A binder for this site has to cover a mostly nonpolar helical surface, made of aliphatic and aromatic side chains, while also accommodating the serines and acidic residues at its edge. The target is an armadillo repeat-containing domain-containing protein from Pierini, and the binder is a 75-residue minibinder. All structures and effects described here are computed, and none rests on a binding measurement.

Target sequence: MFSSLSYLKKHTPENGTDRESYLSVLVDEYLNSNSVDAKCQVLANLANFAYDPINYVFIRDVGVYDIFLYVIKNEANSQLLHFAAAGICNLCSDPLNVDYLMKHDGVKPLENLLTSTHSETVADVITTFIQIYNNTSISNDSQRPRKSHEQDAVKQVSLHCSQ

Starting binder: MSLRERMRRLRRLIEEVERMVERRRDRGDGDDLDDFFFHILEYAWETLEEYEDEEAKERLLEAILDAAELFLRRR

Computed backbone of the complex, before any changes:
């Protein structure tokens, strides 16, 4: 299995970005795999890296977050959906990752997962929505008003969906 | 604090949140975020009652308790 940290450290360049290199290998493994079981193992590992805030920059930069978003938007396999939702839940403890989710249209696919029969998936989605609420309510209580571009984008999307 | 005690506390907090959302609506101060938050708490309660996995229960319960307490303090 090429997903272990020990393997990555053996092949990491001396310049010290072990986590970024390891995550890049896992992203390549995920994208190139033809096996649902292999995809599930890699995605579970990726979701576990989303638990530690020190990895958030790398998770955004090497495309791990984009894999989670793709899975919740496009996959039907319940294990893949579970691990992607867990990864997003872990990431959304940070307001920057909540903003990322919102900007990349992740809320509606998560909402659809509330009907999942897998209780851990539902719990992760609920927790993510609480994190979204906390991020939004804290911004509203701050003395920093929202930008007009954000308001215009919401109005544009709402008008488009009403057609 | 035991899991059972925290679950009971959460139920009381959800009832307080419902009353506060209703009061804000009656004053004309309600918004969609209040309704969204209350519906999420109700969904969470139903999910927690169905859980057999205590670790998953603990994680969700902790997040929900903190969120409900913050809601009640700010409004």
């Amino acid at each position: 299995m090429f997903s272990s940290l020990s393997y990555l450290k053996k092949h990491t360049p001396e310049n010290g970005t072990d986590r970024e290199s390891y995550l890049s290998v896992l992203v390549d493994e995920y994208l190139n795999s033809n096996s649902v079981d292999a995809k599930c193992q890699v995605l579970a590992n990726l979701a576990n890296f989303a638990y530690d805030p020190i990895n958030y920059v790398f998770i955004r930069d090497v495309g791990v977050y984009d894999i989670f978003l793709y899975v919740i938007k496009n996959e039907a396999n319940s294990q893949l959906l579970h691990f992607a939702a867990a990864g997003i839940c872990n990431l959304c403890s940070d307001p920057l990752n909540v903003d990322y989710l919102m900007k990349h249209d992740g809320v509606k696919p998560l909402e659809n997962l509330l009907t999942s029969t897998h209780s851990e998936t539902v719990a992760d989605v609920i927790t993510t929505f609480i994190q979204i609420y906390n991020n939004t309510s804290i911004s509203n209580d701050s003395q920093r008003p929202r930008k007009s571009h954000e308001q215009d984008a919401v109005k544009q999307v709402s008008l488009h969906c009403s057609q | 604090m035991s899991l059972r005690e925290r679950m009971r506390r959460l139920r009381r907090l959800i009832e307080e949140v419902e009353r506060m959302v209703e009061r804000r609506r009656d004053r004309g101060d309600g918004d969609d975020l209040d309704d969204f938050f209350f519906h999420i708490l109700e969904y969470a309660w139903e999910t927690l009652e169905e859980y057999e996995d205590e670790e998953a229960k603990e994680r969700l319960l902790e997040a929900i308790l903190d969120a409900a307490e913050l809601f009640l303090r700010r409004r």

The binder meets the target through its second and third helices and the loop between them. Below, residues numbered above 100 belong to the target and the rest to the binder. Each variant is made from, and compared with, the best design so far.

F71W sharply decreases predicted affinity. Phe71, in helix 3, rests against the target's Tyr133, and with tryptophan the complex can no longer be placed reliably. The larger indole may not fit the space beside that tyrosine.

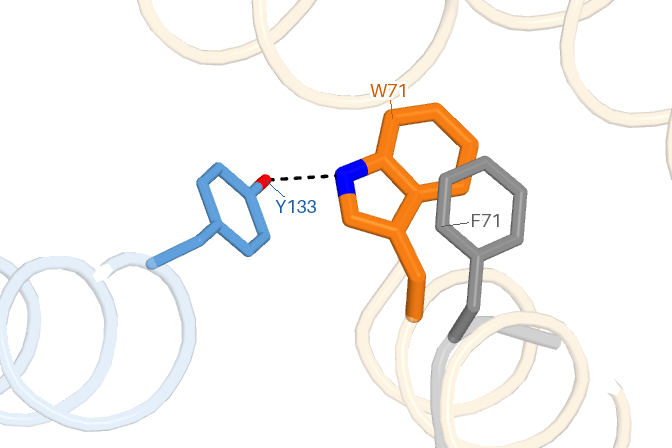
F71W near Tyr133, with the old side chain in gray, the new one in orange and target residues in blue. These views use one predicted model apiece and draw its polar contacts as dashes; the discussion ignores those that don't recur across predictions.

With F37I, predicted binding is much weaker. Phe37 reaches Tyr133 from helix 2, whereas the isoleucine variant has no dependable binding geometry. Isoleucine is still hydrophobic, so the loss of the flat ring may be what matters.

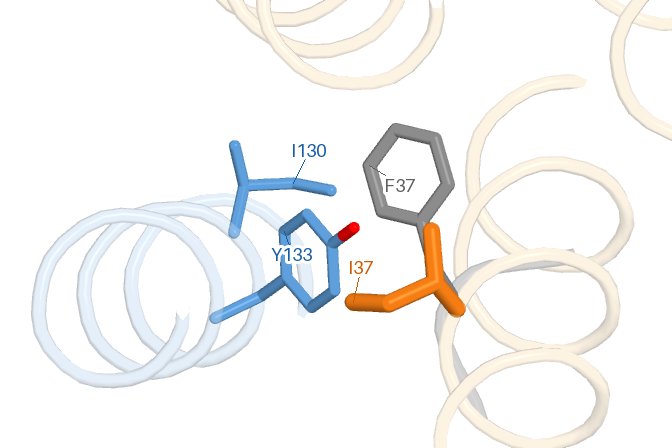
F37I laid onto the earlier pose, with target Ile130 and Tyr133.

I64W is predicted to destabilize the complex. Ile64, in helix 3, lies against the target's Ile130. Tryptophan leaves the docking uncertain, probably because it is too bulky for this aliphatic contact.

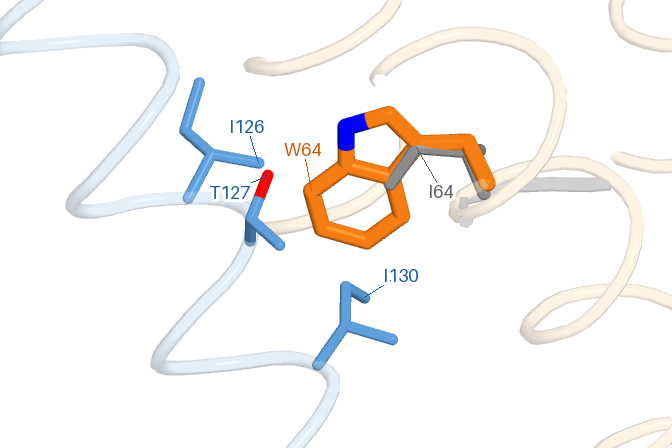
I64W laid onto the earlier pose, with target Ile126, Thr127 and Ile130.

For F37V+L60Y, predicted binding is greatly reduced. Valine removes the ring facing Tyr133, while tyrosine replaces a helix 3 leucine that sits on Ala123 and Ile126. No trustworthy interface emerges, and either mutation could be responsible.

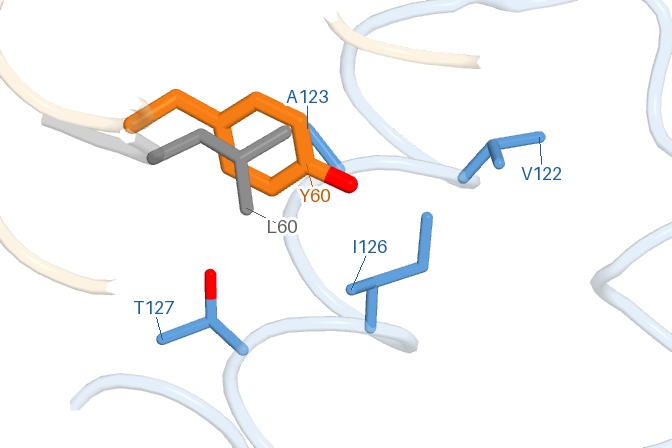
L60Y laid onto the earlier pose, with target Val122, Ala123, Ile126 and Thr127.

Y51M increases predicted affinity and is carried forward. In the loop, Tyr51 touches the target's Ser119 and Ala123 and hydrogen bonds to the Ser119 backbone. Methionine keeps only the packing against Ser119, but the binder's Phe36 now reaches Ile132 and Thr47 reaches Val122. A slimmer, flexible side chain may let helix 2 settle better, outweighing the lost hydrogen bond.

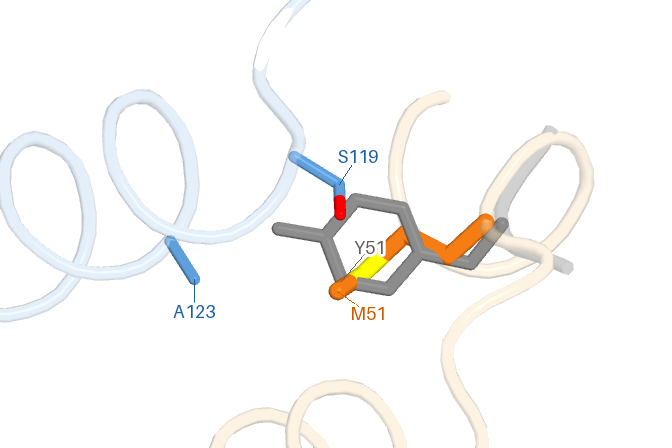
Y51M with target Ser119 and Ala123, the old binder laid onto the new pose.

D53E leaves predicted binding essentially unchanged, and Asp53 stays. This loop aspartate lies near the target's Glu120, another negative charge. Glutamate adds some contact with Glu120 but preserves the likely repulsion.

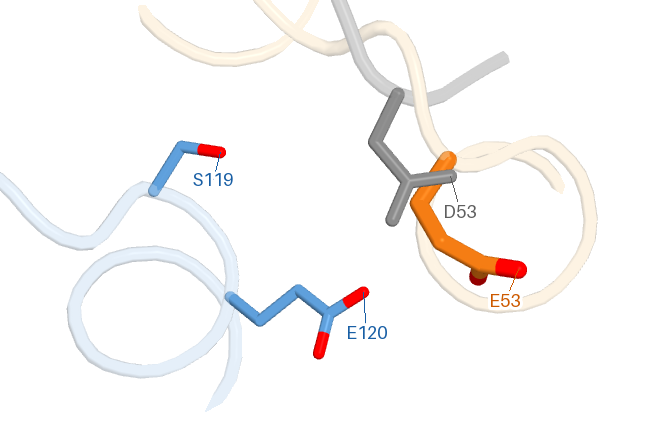
D53E with target Ser119 and Glu120.

The F37H variant is predicted to bind far more weakly. Histidine offers Tyr133 an aromatic ring, but a smaller and more polar one than phenylalanine, and the binder's position becomes uncertain. Aromaticity alone appears insufficient.

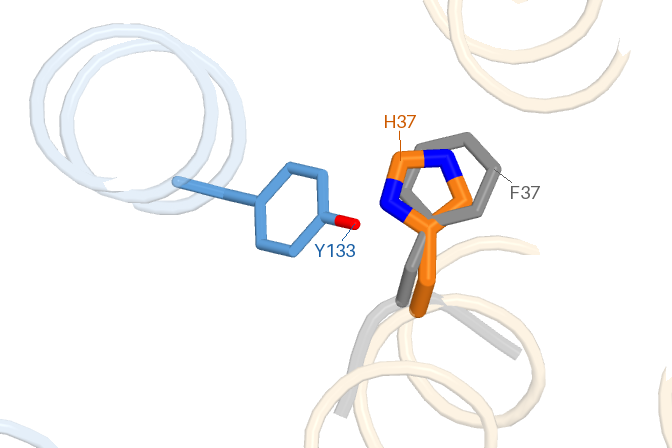
F37H with target Tyr133.

F37Y also causes a large decrease in predicted affinity. It adds only a hydroxyl to the ring that meets Tyr133, yet no reliable complex is modelled. Together with the other substitutions here, this suggests a need for a ring that is both flat and wholly nonpolar.

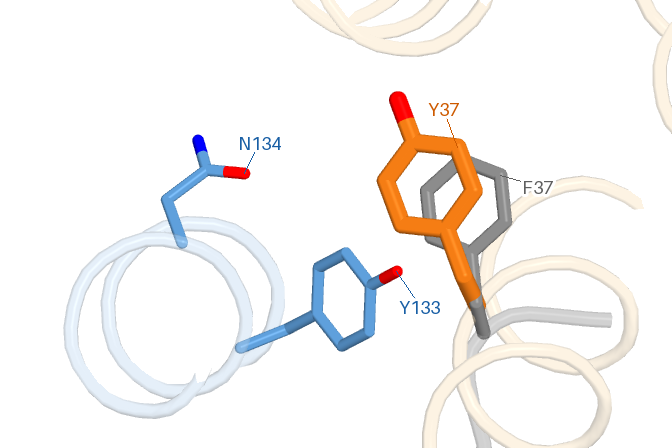
F37Y with target Tyr133 and Asn134.

With F36W, predicted binding is about the same, so phenylalanine is retained. In the best design so far, Phe36 of helix 2 lies among the target's Ile132, Tyr133, Val154 and Val157. Tryptophan keeps these neighbors and extends to Phe129 and Ser158. There seems to be room for a larger ring, although the added contact brings no clear benefit.

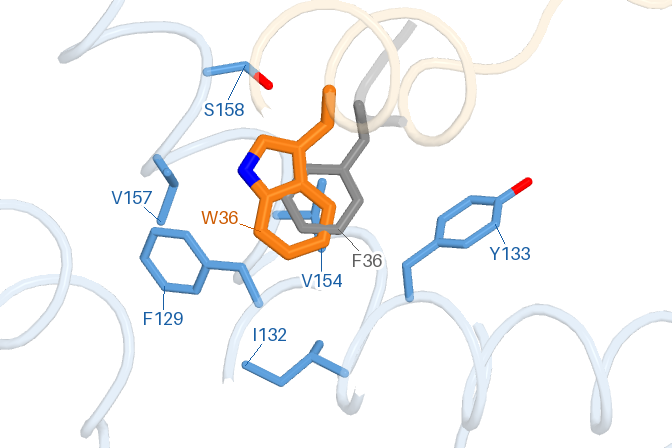
F36W with target Phe129, Ile132, Tyr133, Val154, Val157 and Ser158.

A44Y is predicted to destabilize the complex severely. The methyl group of Ala44, in helix 2, touches the target's Ile126, and the tyrosine variant finds no well-defined fit. An alanine in direct contact implies a close approach, which a ring would probably obstruct.

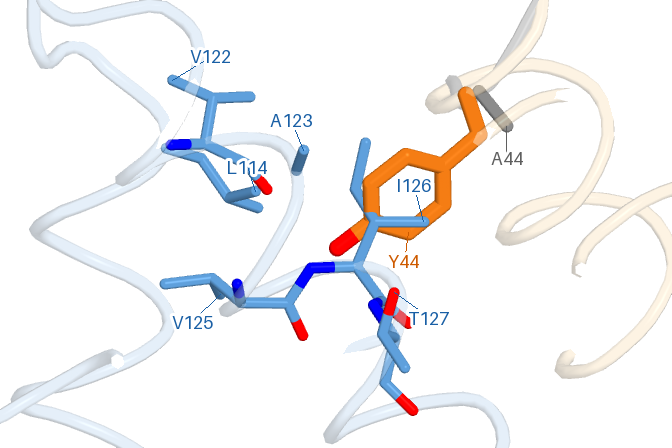
A44Y laid onto the earlier pose, with target Leu114, Val122, Ala123, Val125, Ile126 and Thr127.

A44M likewise makes predicted binding much weaker. Methionine is flexible and nonpolar, a reasonable chemical partner for Ile126, but the docking is again unreliable. Size is the likeliest limit at this position.

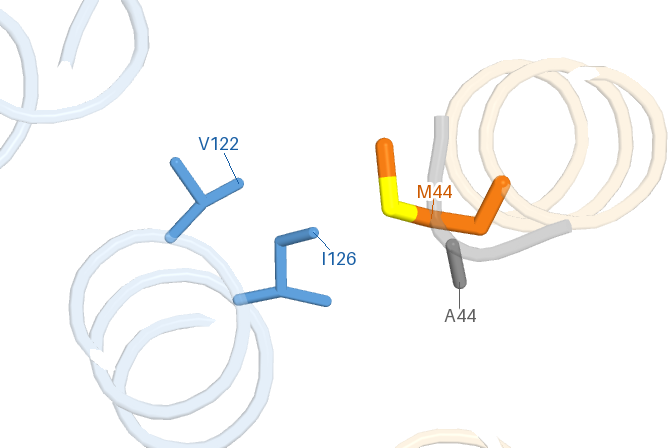
A44M with target Val122 and Ile126.

Predicted affinity decreases steeply with L60A. Leu60 covers the target's Ala123 and Ile126, and trimming it to a methyl group leaves no credible arrangement of the complex. The leucine probably fills a hydrophobic space that alanine cannot.

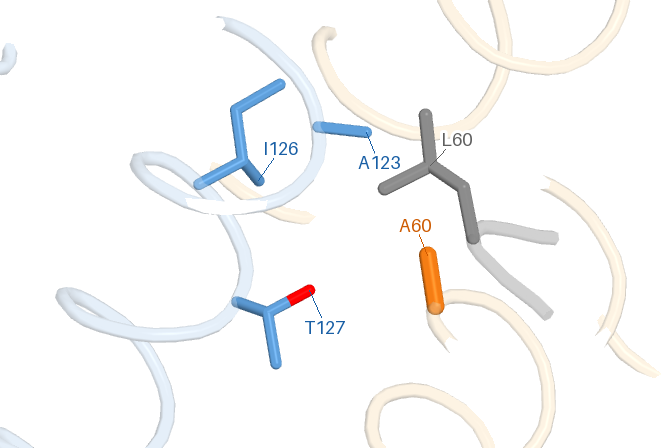
L60A with target Ala123, Ile126 and Thr127.

For F37V alone, predicted binding is greatly reduced. The ring against Tyr133 is gone and the interface is poorly defined, as with isoleucine. This mutation could therefore account for the earlier F37V+L60Y result, leaving the effect of Tyr60 unknown.

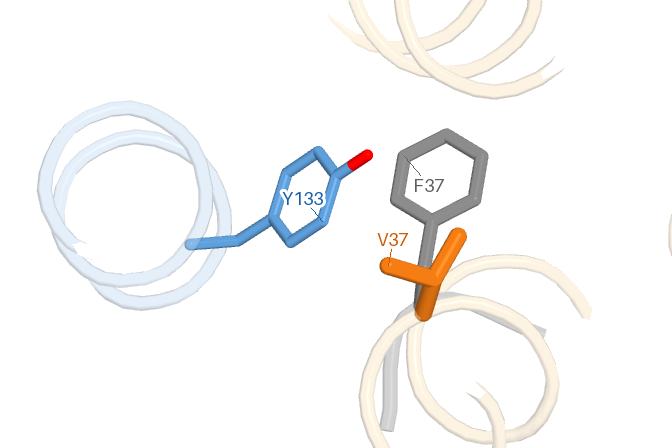
F37V with target Tyr133.

Y43D+F71D is predicted to bind far more weakly. Tyr43 in helix 2 lies on the target's Leu114, and Phe71 on Tyr133; with both replaced, the binder has no convincing placement. Short carboxylates lose the ring surfaces and are costly to bury, though the two effects cannot be separated.

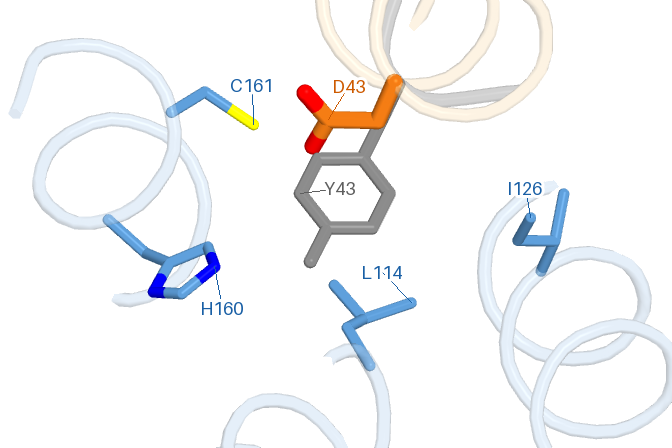
Y43D with target Leu114, Ile126, His160 and Cys161.

T47K is predicted to stabilize the complex and joins Met51 in the best design so far. Threonine and lysine at this helix 2 position both touch the target's Val122 and Ile126, lysine presumably through its methylene chain. Elsewhere, the binder's Ala56 meets Ser119 and Arg59 forms a salt bridge with Asp124, although Glu55 comes close to the like-charged Glu120. Lysine makes no salt bridge itself, so the gain may come from these shifts or from adding positive charge near an acidic patch.

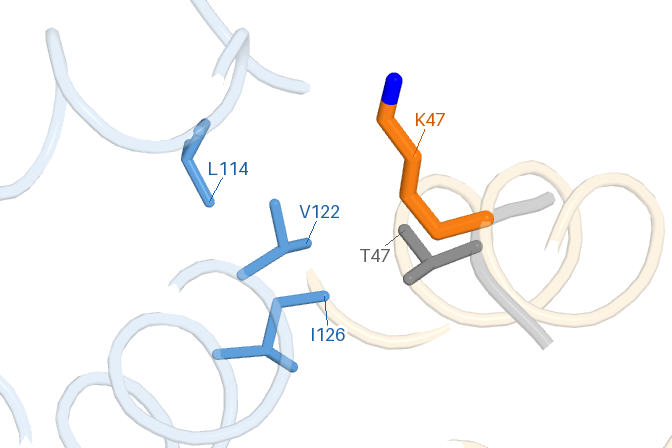
T47K with target Leu114, Val122 and Ile126.

With L33M+I64L, predicted binding is improved, and both mutations are kept. Position 33 in helix 2 holds its contacts with Tyr133 and Thr136, while exchanging Ser137 and Arg146 for Val154. Leu64 only grazes Ile126 and Ile130, where isoleucine sat against Ile130. The binder's His39 gains hydrogen bonds to Ser158, including its backbone, and Phe36 reaches Phe129, while Asp31 loses a salt bridge with Arg146. Helix 2 may be better seated, but neither mutation can be credited individually.

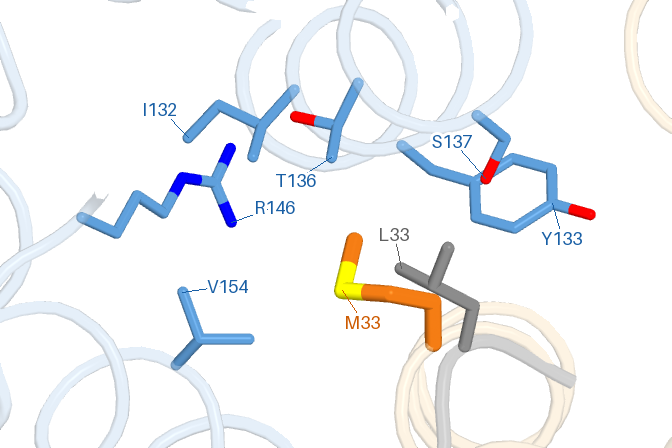
L33M with target Ile132, Tyr133, Thr136, Ser137, Arg146 and Val154.

M51L produces a large decrease in predicted affinity, so methionine remains. Leucine still touches Ser119, but the binder's Ala56 loses Ser119 and Glu120. Meanwhile, Glu55 moves away from Glu120, Asp31 regains its salt bridge with Arg146, Met33 touches Arg146, and Phe36 touches Ile132. These mixed changes do not explain so large an effect. Possibly the loop needs an unbranched, flexible chain, which neither leucine nor tyrosine provides.

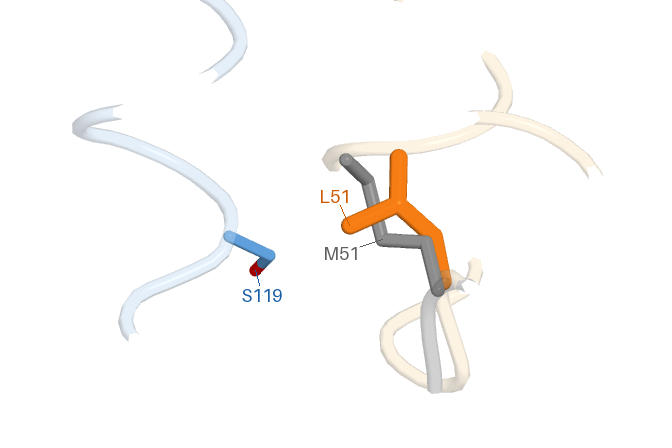
M51L with target Ser119.

The best design overall carries L33M+T47K+Y51M+I64L. Its predicted binding is much stronger than that of the starting binder, and its interface is modelled with confidence.

Final binder: MSLRERMRRLRRLIEEVERMVERRRDRGDGDDMDDFFFHILEYAWEKLEEMEDEEAKERLLEALLDAAELFLRRR

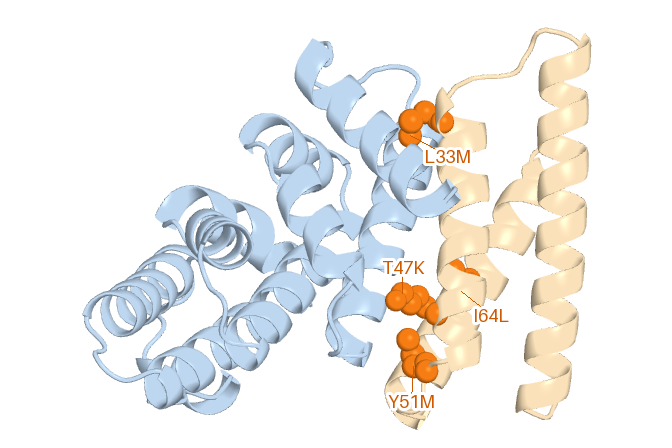
The final complex, with the target in pale blue, the binder in pale orange and the side chains that differ from the start as orange spheres.

For this target, the predictions favor a closely fitted nonpolar core. Around the target's Tyr133, they favor phenylalanine at binder positions 37 and 71, while position 36 accepts phenylalanine or tryptophan. Over Ile126, they favor a small residue at 44, leucine at 60 and lysine at 47. Methionine is preferred at 51 beside Ser119, and Met33 with Leu64 is favored as a pair. The final model also has His39 hydrogen bonding to Ser158, Tyr43 to the Leu114 backbone, and Arg59 pairing with Asp124, although none of these is tested alone.

The predictions argue against added bulk at 44, tryptophan at 64 or 71, alanine at 60, leucine at 51, polar rings or branched aliphatic residues at 37, and aspartates at 43 and 71 together. At this site, side-chain shape appears to matter as much as hydrophobicity, and an extra contact does not guarantee tighter predicted binding.